# Editing an antibody Fv against a LysR family transcriptional regulator

The target, a LysR family transcriptional regulator from Pseudomonadota: MENDPRLSLRLHFDSLTFGRGKADLLQAIAEEGSISAAGRRLGMSYRRAWALVEEMNRHFRAPLVESARGGAGGGGAGLTDLGRAVLGEYRALESLVRGAPQLAALRDMLARK

The starting Fv, with VH and VL each numbered sequentially: VH: EVQLQESGPSLVKPSQTLSLTCSVTGDSVTSQPWSWIRKFPGNKLEYMGYIHTNGNTVYHPSLKSRISITRDTSKNQYYLQLNSVTTEDTATYYCARYDGVYWGQGTSVTVSS VL: DIVLTQSPATLSVTPGDSVSLSCRASQSVDAYLHWYQQKSHESPRLLIKYSFIRVSGIPSRFSGSGSGTDFTLSINSVETEDFGMYFCQQDDGSRHTFGGGTKLEIK

Predicted complex (target, then binder):
Amino acid sequence: MENDPRLSLRLHFDSLTFGRGKADLLQAIAEEGSISAAGRRLGMSYRRAWALVEEMNRHFRAPLVESARGGAGGGGAGLTDLGRAVLGEYRALESLVRGAPQLAALRDMLARK
Amino acid sequence: EVQLQESGPSLVKPSQTLSLTCSVTGDSVTSQPWSWIRKFPGNKLEYMGYIHTNGNTVYHPSLKSRISITRDTSKNQYYLQLNSVTTEDTATYYCARYDGVYWGQGTSVTVSS
Amino acid sequence: DIVLTQSPATLSVTPGDSVSLSCRASQSVDAYLHWYQQKSHESPRLLIKYSFIRVSGIPSRFSGSGSGTDFTLSINSVETEDFGMYFCQQDDGSRHTFGGGTKLEIK
Repeated sequence: MENDPRLSLRLHFDSLTFGRGKADLLQAIAEEGSISAAGRRLGMSYRRAWALVEEMNRHFRAPLVESARGGAGGGGAGLTDLGRAVLGEYRALESLVRGAPQLAALRDMLARK
Repeated sequence: EVQLQESGPSLVKPSQTLSLTCSVTGDSVTSQPWSWIRKFPGNKLEYMGYIHTNGNTVYHPSLKSRISITRDTSKNQYYLQLNSVTTEDTATYYCARYDGVYWGQGTSVTVSS
Repeated sequence: DIVLTQSPATLSVTPGDSVSLSCRASQSVDAYLHWYQQKSHESPRLLIKYSFIRVSGIPSRFSGSGSGTDFTLSINSVETEDFGMYFCQQDDGSRHTFGGGTKLEIK
């Protein structure tokens, strides 16, 4: 278990790159309920977090992140149904790769201590 | 529609080999990873292992010396073989797709003299 | 192995109550935590994948949250068909483990 490598899976769709960073941002927005709180949790500036959200919302057939209605703090956000679906499909691809026995084989080829 | 069905003996004697078959319809044993999971008396679940799309396998470490998961692509079936069983292997055995969305109905296996 | 500890072991409620079930991992599993329901004489049924993503066909009264080590399954307004066992499962890597389960029963 400690021997499983960290996976960074990056998908390149013409003008959109979608990888762990964007997936983690969607996850954090769902949990924190705001883009700014999600960005802070991930150690990214508000400007960068918002730019990533705007990029995703432009490149998919519908927005992935939407403003929460009537938030008194003015910064509420959550995932749309498409946002949840996109995140789910990306996580499923990660899971297929993370479960591949080739990773254990590569680990066995590393120098031992 | 994806369907899985386990088949095999319901009673096996200690020290013998338990052999189970999972028949898959609506999906391919080569396009998806496929798992074996068992539930012990007392509702404890154990992930036994899986066969990945290229035919390579991953097994729970405690079972590694006794377990074999194989497949027959022409019959669209995959198999569990557990050698040298003891009464502690008494459980309900399930086949399942790796993503957890589709499960067989389960087959109860008792290991007893 | 990553140990998943579910609490409480048993939760007795009246239909209409809202409940939360806890799953705590011995080390971070990121978002790779899933929730299953299993009723008597049935196979496990996947409810929530990747912490909070509801599987198609699962009622909206089920929701999940958490990441890292602390995860929660919430059932808003429990219905009579919801009684049974609930398991969390992690698949962070090649070694998959299940929690010990929470039994949801009628008070």

Every structure and every effect on binding described here was computed, not measured in an experiment.

## VL Asp92Tyr

The edit Asp92Tyr in CDR-L3 left predicted affinity essentially unchanged. A salt bridge to target Arg98 gave way to packing and a backbone hydrogen bond with that residue, while VL Tyr32 gained contact with target Arg91. These changes may have offset one another. The starting Fv remained the parent sequence.

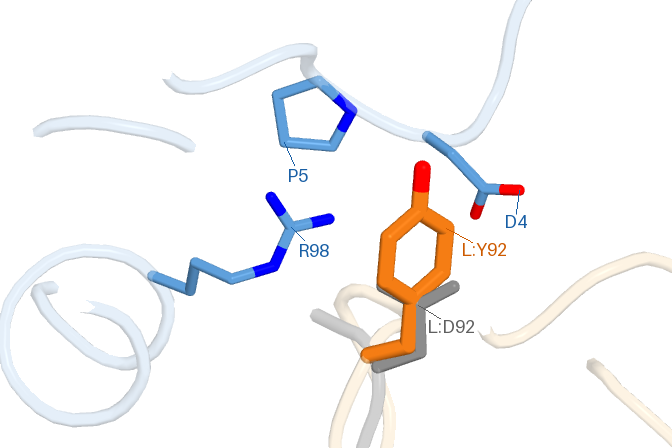
VL Asp92Tyr (old side chain gray, new orange) near target Asp4, Pro5 and Arg98 (blue). The close-ups each come from a single predicted structure, whose polar contacts are dashed; the text follows the consensus of the predictions, so the two can differ.

## VH Tyr98Glu

With Tyr98Glu in CDR-H3, predicted affinity fell sharply, and the edit was dropped. The tyrosine had hydrogen-bonded to the backbone of target Ser95 and rested against Leu96. The variant could not be placed reliably on the target; a carboxylate was probably a poor partner for the nonpolar leucine.

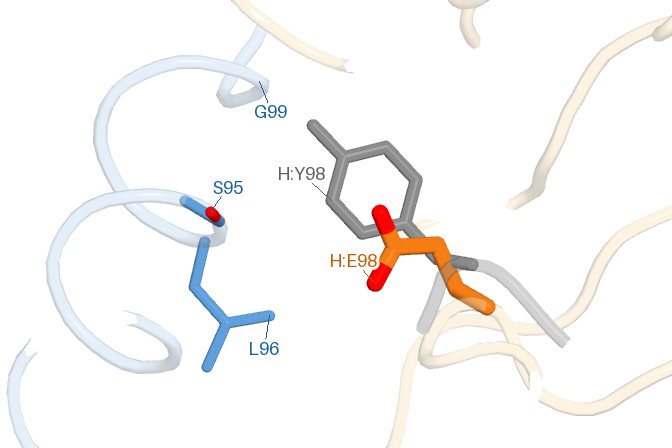
VH Tyr98Glu beside target Ser95, Leu96 and Gly99.

## VL Gly93Glu

Gly93Glu in CDR-L3 caused a large fall in predicted affinity and was discarded. The glycine had only grazed target Asp4, Arg98 and Gly99. No dependable bound structure emerged, but glutamate may have crowded the site or strained a loop conformation that glycine allowed.

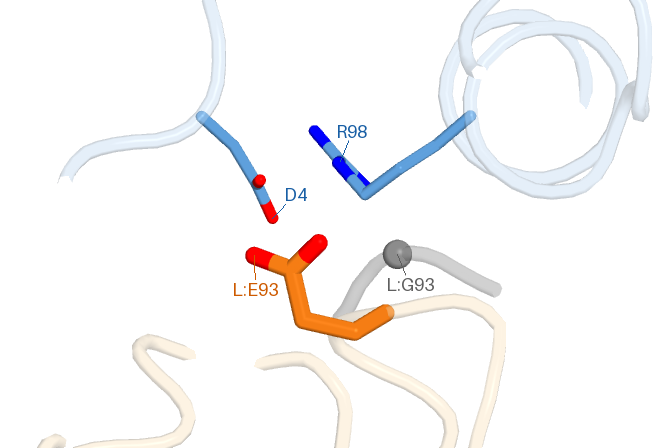
VL Gly93Glu with target Asp4 and Arg98.

## VL Asp30Ala and VL Tyr50Arg

Pairing Asp30Ala in CDR-L1 with Tyr50Arg in CDR-L2 lowered predicted affinity steeply, so the parent sequence stood. VL Asp30 had formed a salt bridge with target Arg20, and VL Tyr50 had lain against target Arg91 and Ala92. The variant's binding mode was uncertain. Losing the ion pair, bringing a positive charge near Arg91, or both could have been responsible.

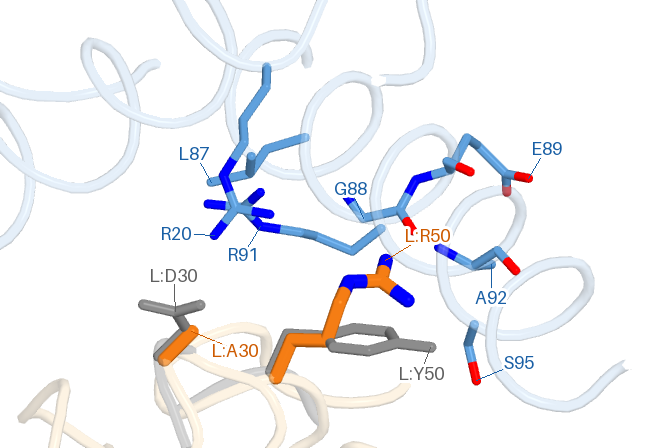
VL Asp30Ala and Tyr50Arg, overlaid on the parent's pose, with target residues including Arg20, Arg91 and Ala92.

## VH Tyr98His

Tyr98His in CDR-H3 sent predicted affinity far below that of the parent sequence, which was retained. No convincing complex was obtained. Although aromatic, histidine is smaller and more polar than tyrosine, and it may have covered target Leu96 poorly.

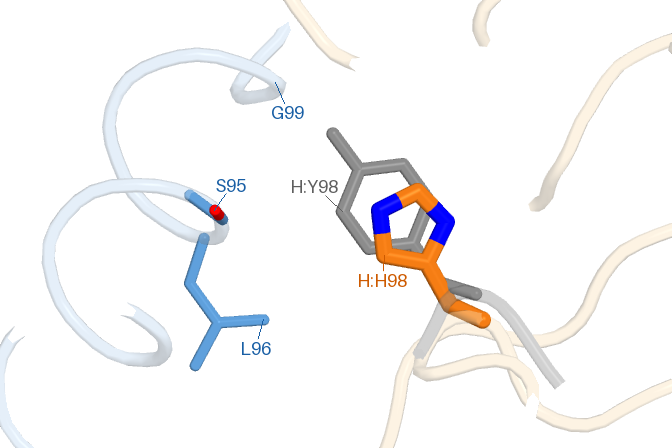
VH Tyr98His near target Ser95, Leu96 and Gly99.

## VH Tyr50Glu

After Tyr50Glu in CDR-H2, predicted affinity fell heavily, and the edit was set aside. The tyrosine had lain over target Gly99 and hydrogen-bonded to its backbone. Glycine leaves the main chain accessible to a flat ring, a fit that glutamate presumably could not reproduce, although the new contacts were unresolved.

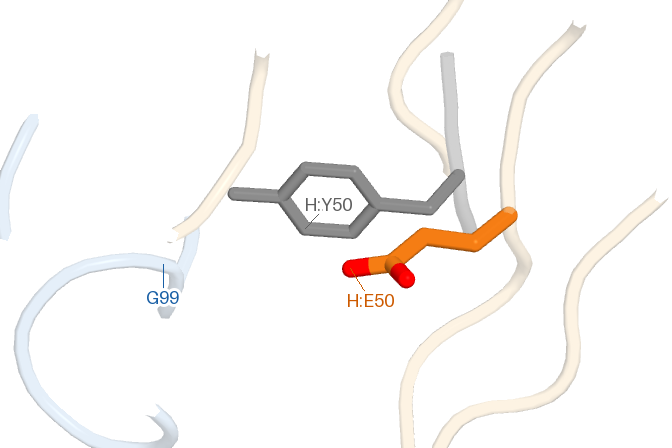
VH Tyr50Glu next to target Gly99.

## VL Asp30Asn, VL Ile53Phe and VL Ser94Lys

Asp30Asn, Ile53Phe and Ser94Lys, one in each VL loop, together reduced predicted affinity greatly, and none was kept. The original residues had respectively paired with target Arg20, touched Leu87 and made a backbone hydrogen bond to Asp4. Lost charge or added bulk might have mattered, but without a reliable structure or separate edits the cause stayed open.

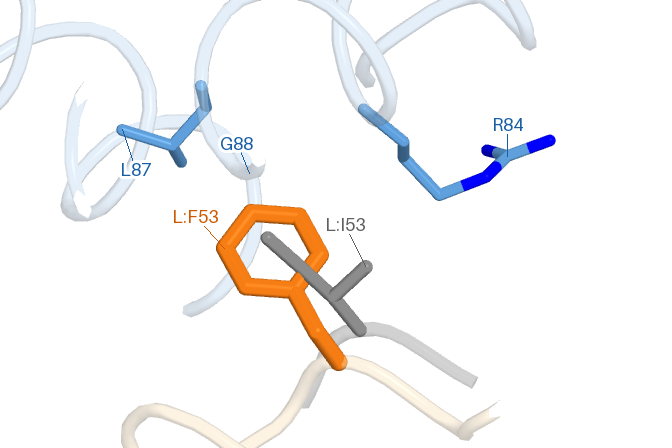
VL Ile53Phe with target Arg84, Leu87 and Gly88.

## VH Tyr50Phe

Tyr50Phe in CDR-H2 produced a steep fall in predicted affinity and was not adopted. Only the hydroxyl had been removed, yet the Fv no longer settled into a credible pose. This suggested that the hydrogen bond to the backbone of target Gly99 mattered, and that a ring alone was insufficient.

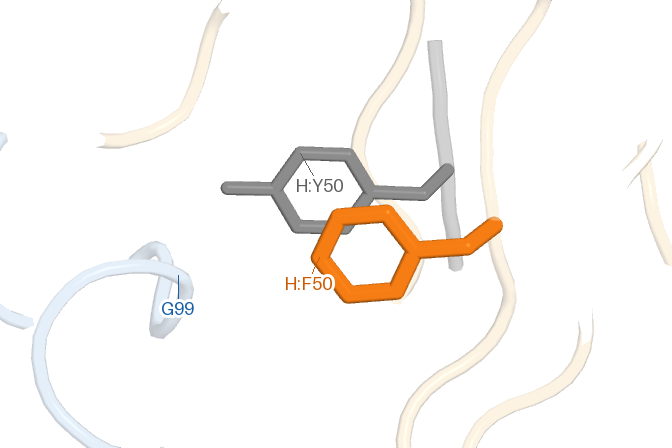
VH Tyr50Phe beside target Gly99.

## VH Tyr50Lys, VL Tyr50Leu and VL Gly93Ile

When VH Tyr50Lys was combined with VL Tyr50Leu and Gly93Ile, predicted affinity fell sharply, and the parent sequence stayed. The edits removed the rings facing target Gly99, Arg91 and Ala92, and put a branched side chain near target Asp4. The resulting geometry was uncertain. Earlier variants suggested that losing VH Tyr50 could have sufficed, so little was learned about the VL edits.

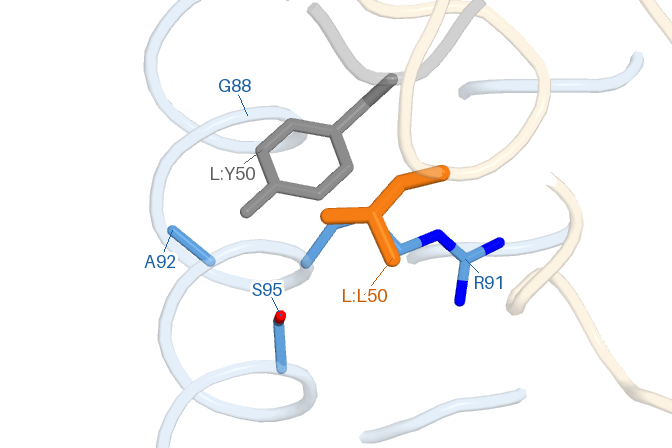
VL Tyr50Leu near target Gly88, Arg91, Ala92 and Ser95.

## VH Tyr98Asp, VL Phe52Trp and VL Asp92Arg

The variant carrying VH Tyr98Asp with VL Phe52Trp and Asp92Arg lost much predicted affinity and was rejected. VL Phe52, in CDR-L2, had nestled among target Gln27, Ala30, Leu79 and Leu87; no trustworthy structure showed whether tryptophan fitted. An acid beside target Leu96 and an arginine facing target Arg98 were also plausible liabilities.

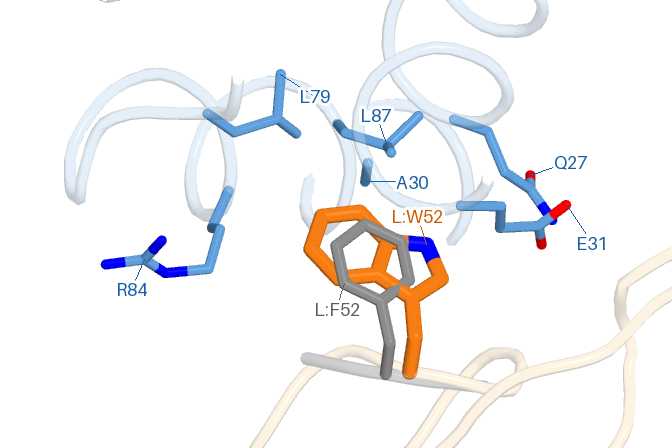
VL Phe52Trp among target Gln27, Ala30, Glu31, Leu79, Arg84 and Leu87.

## VH Val58Tyr

Val58Tyr in CDR-H2 lowered predicted affinity, though less severely, and valine was retained. It had touched target Pro101, whereas tyrosine made no persistent target contact. The compact aliphatic group apparently suited this spot beside the proline better.

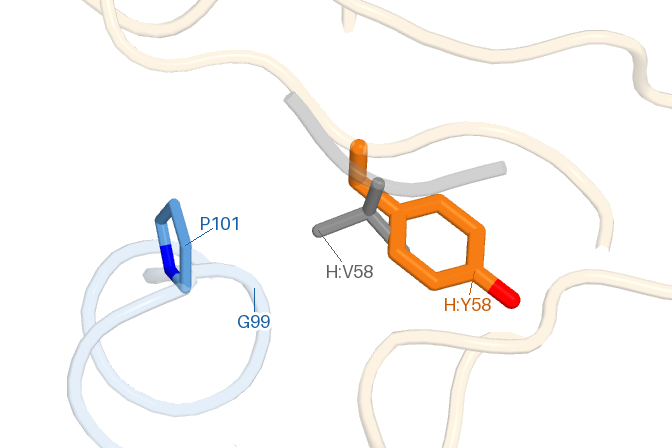
VH Val58Tyr with target Gly99 and Pro101.

## VH Tyr98His and VL Gly93Gln

With VH Tyr98His and VL Gly93Gln together, predicted affinity fell a long way, and neither was carried forward. The contacts around target Leu96 and Asp4 could not be established. Because the histidine edit had been damaging alone, the effect of glutamine remained unknown.

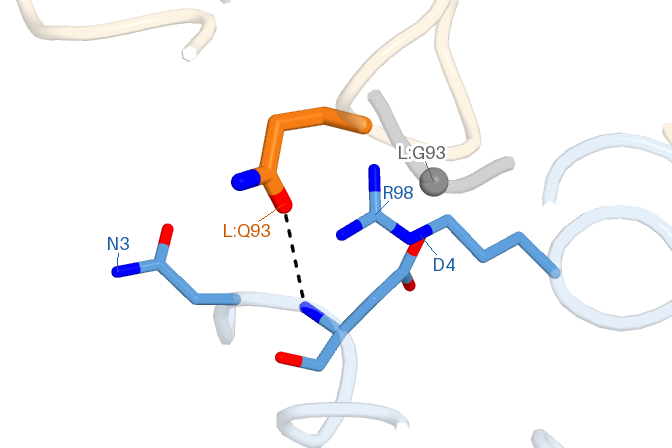
VL Gly93Gln near target Asn3, Asp4 and Arg98.

## VH His52Phe, VL Asp30Glu and VL Asp92Tyr

Combining VH His52Phe with VL Asp30Glu and Asp92Tyr raised predicted affinity, and this variant became the parent sequence. In CDR-H2, histidine had hydrogen-bonded to the backbone of target Leu96 and touched Ala100 and Pro101. Phenylalanine gave up that bond but spread across Leu96, Gly99, Ala100 and Pro101, a largely nonpolar patch suited to its ring.

VL Glu30 preserved the salt bridge to target Arg20, and VL Tyr92 again traded its ion pair with target Arg98 for packing and a backbone hydrogen bond. That edit had been neutral alone, so the gain probably involved the other edits or the combination.

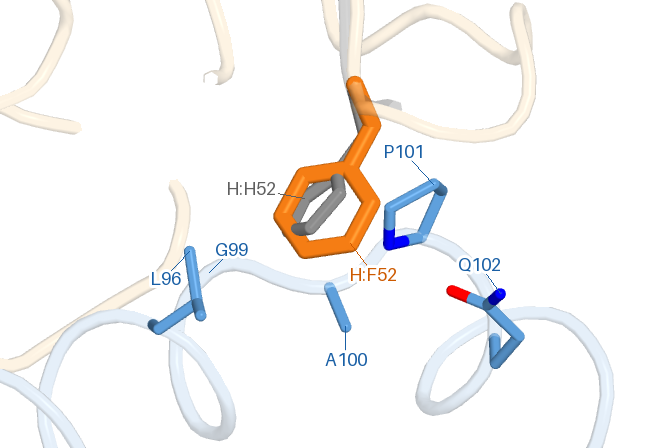
VH His52Phe with target Leu96, Gly99, Ala100, Pro101 and Gln102.

## VH Tyr98Phe

With Tyr98Phe in CDR-H3, predicted affinity rose, and the edit joined the parent sequence. The hydrogen bond to the backbone of target Ser95 disappeared, but phenylalanine settled against Leu96, and VL Tyr50 gained a hydrogen bond to Ser95. Alongside the glutamate and histidine results, this implied that the position needed a hydrophobic ring more than a polar group.

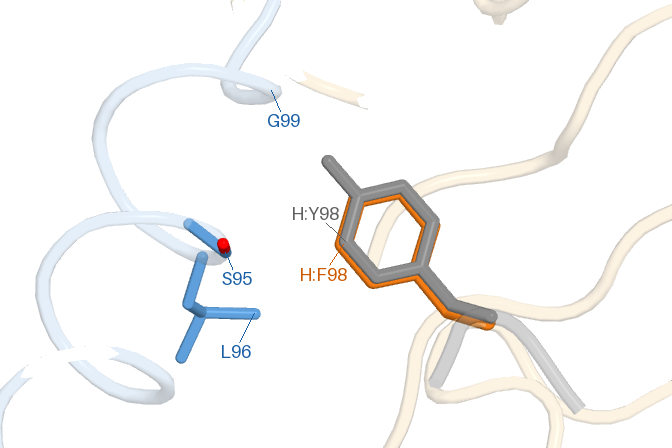
VH Tyr98Phe beside target Ser95, Leu96 and Gly99.

## VH Asn56Arg and VL Tyr32Phe

Asn56Arg in CDR-H2 and Tyr32Phe in CDR-L1 brought a further rise in predicted affinity, and both were kept. Arginine lay against target Pro101, as asparagine had. VL Phe32 lost the hydrogen bond to target Glu94, but still packed against Glu94 and Arg98 and now also Arg91, whose long side chains offer nonpolar stems.

Elsewhere, VL Glu30 gained a salt bridge to target Arg98, VL Tyr92 lost its backbone hydrogen bond to that residue, and VH Phe52 lost contact with target Leu96. The new packing and ion pair may have outweighed the losses, but neither edit could be credited separately.

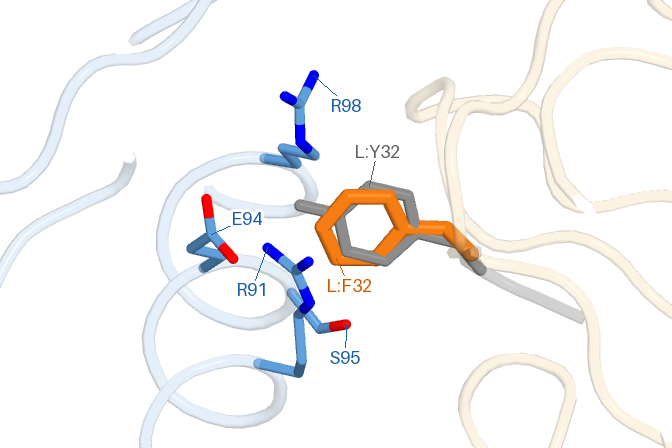
VL Tyr32Phe among target Arg91, Glu94, Ser95 and Arg98.

## The resulting Fv

The last variant was the best overall, with a confidently modelled interface and predicted affinity far above that of the starting Fv. It carried VH His52Phe, Asn56Arg and Tyr98Phe, and VL Asp30Glu, Tyr32Phe and Asp92Tyr.

Its sequence: VH: EVQLQESGPSLVKPSQTLSLTCSVTGDSVTSQPWSWIRKFPGNKLEYMGYIFTNGRTVYHPSLKSRISITRDTSKNQYYLQLNSVTTEDTATYYCARFDGVYWGQGTSVTVSS VL: DIVLTQSPATLSVTPGDSVSLSCRASQSVEAFLHWYQQKSHESPRLLIKYSFIRVSGIPSRFSGSGSGTDFTLSINSVETEDFGMYFCQQDYGSRHTFGGGTKLEIK

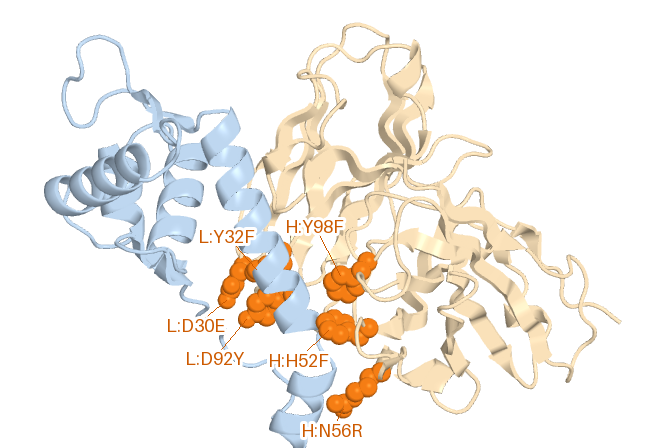
The whole final complex, with the target pale blue, the Fv pale orange and the side chains that differ from the start as orange spheres.

## What this target asked of a binder

The predictions favored nonpolar cover for the target stretch from Leu96 to Pro101: phenylalanine at VH 98, compact valine at VH 58 and, within a combination, phenylalanine at VH 52. Hydroxyls had to be judged site by site, since VH 98 did better without one while VH 50, facing target Gly99, appeared to need it.

In VL, the favored arrangement placed an acid at 30 near target Arg20 and Arg98, and aromatic rings at 32, 50 and 52 against the target's helices, although none of these positions was edited alone. VL 92 accepted aspartate or tyrosine, and VL 93 was best left as glycine.

The predictions argued against acids or histidine at VH 98, any of the tested replacements for VH Tyr50, a bulky ring at VH 58 and glutamate at VL 93.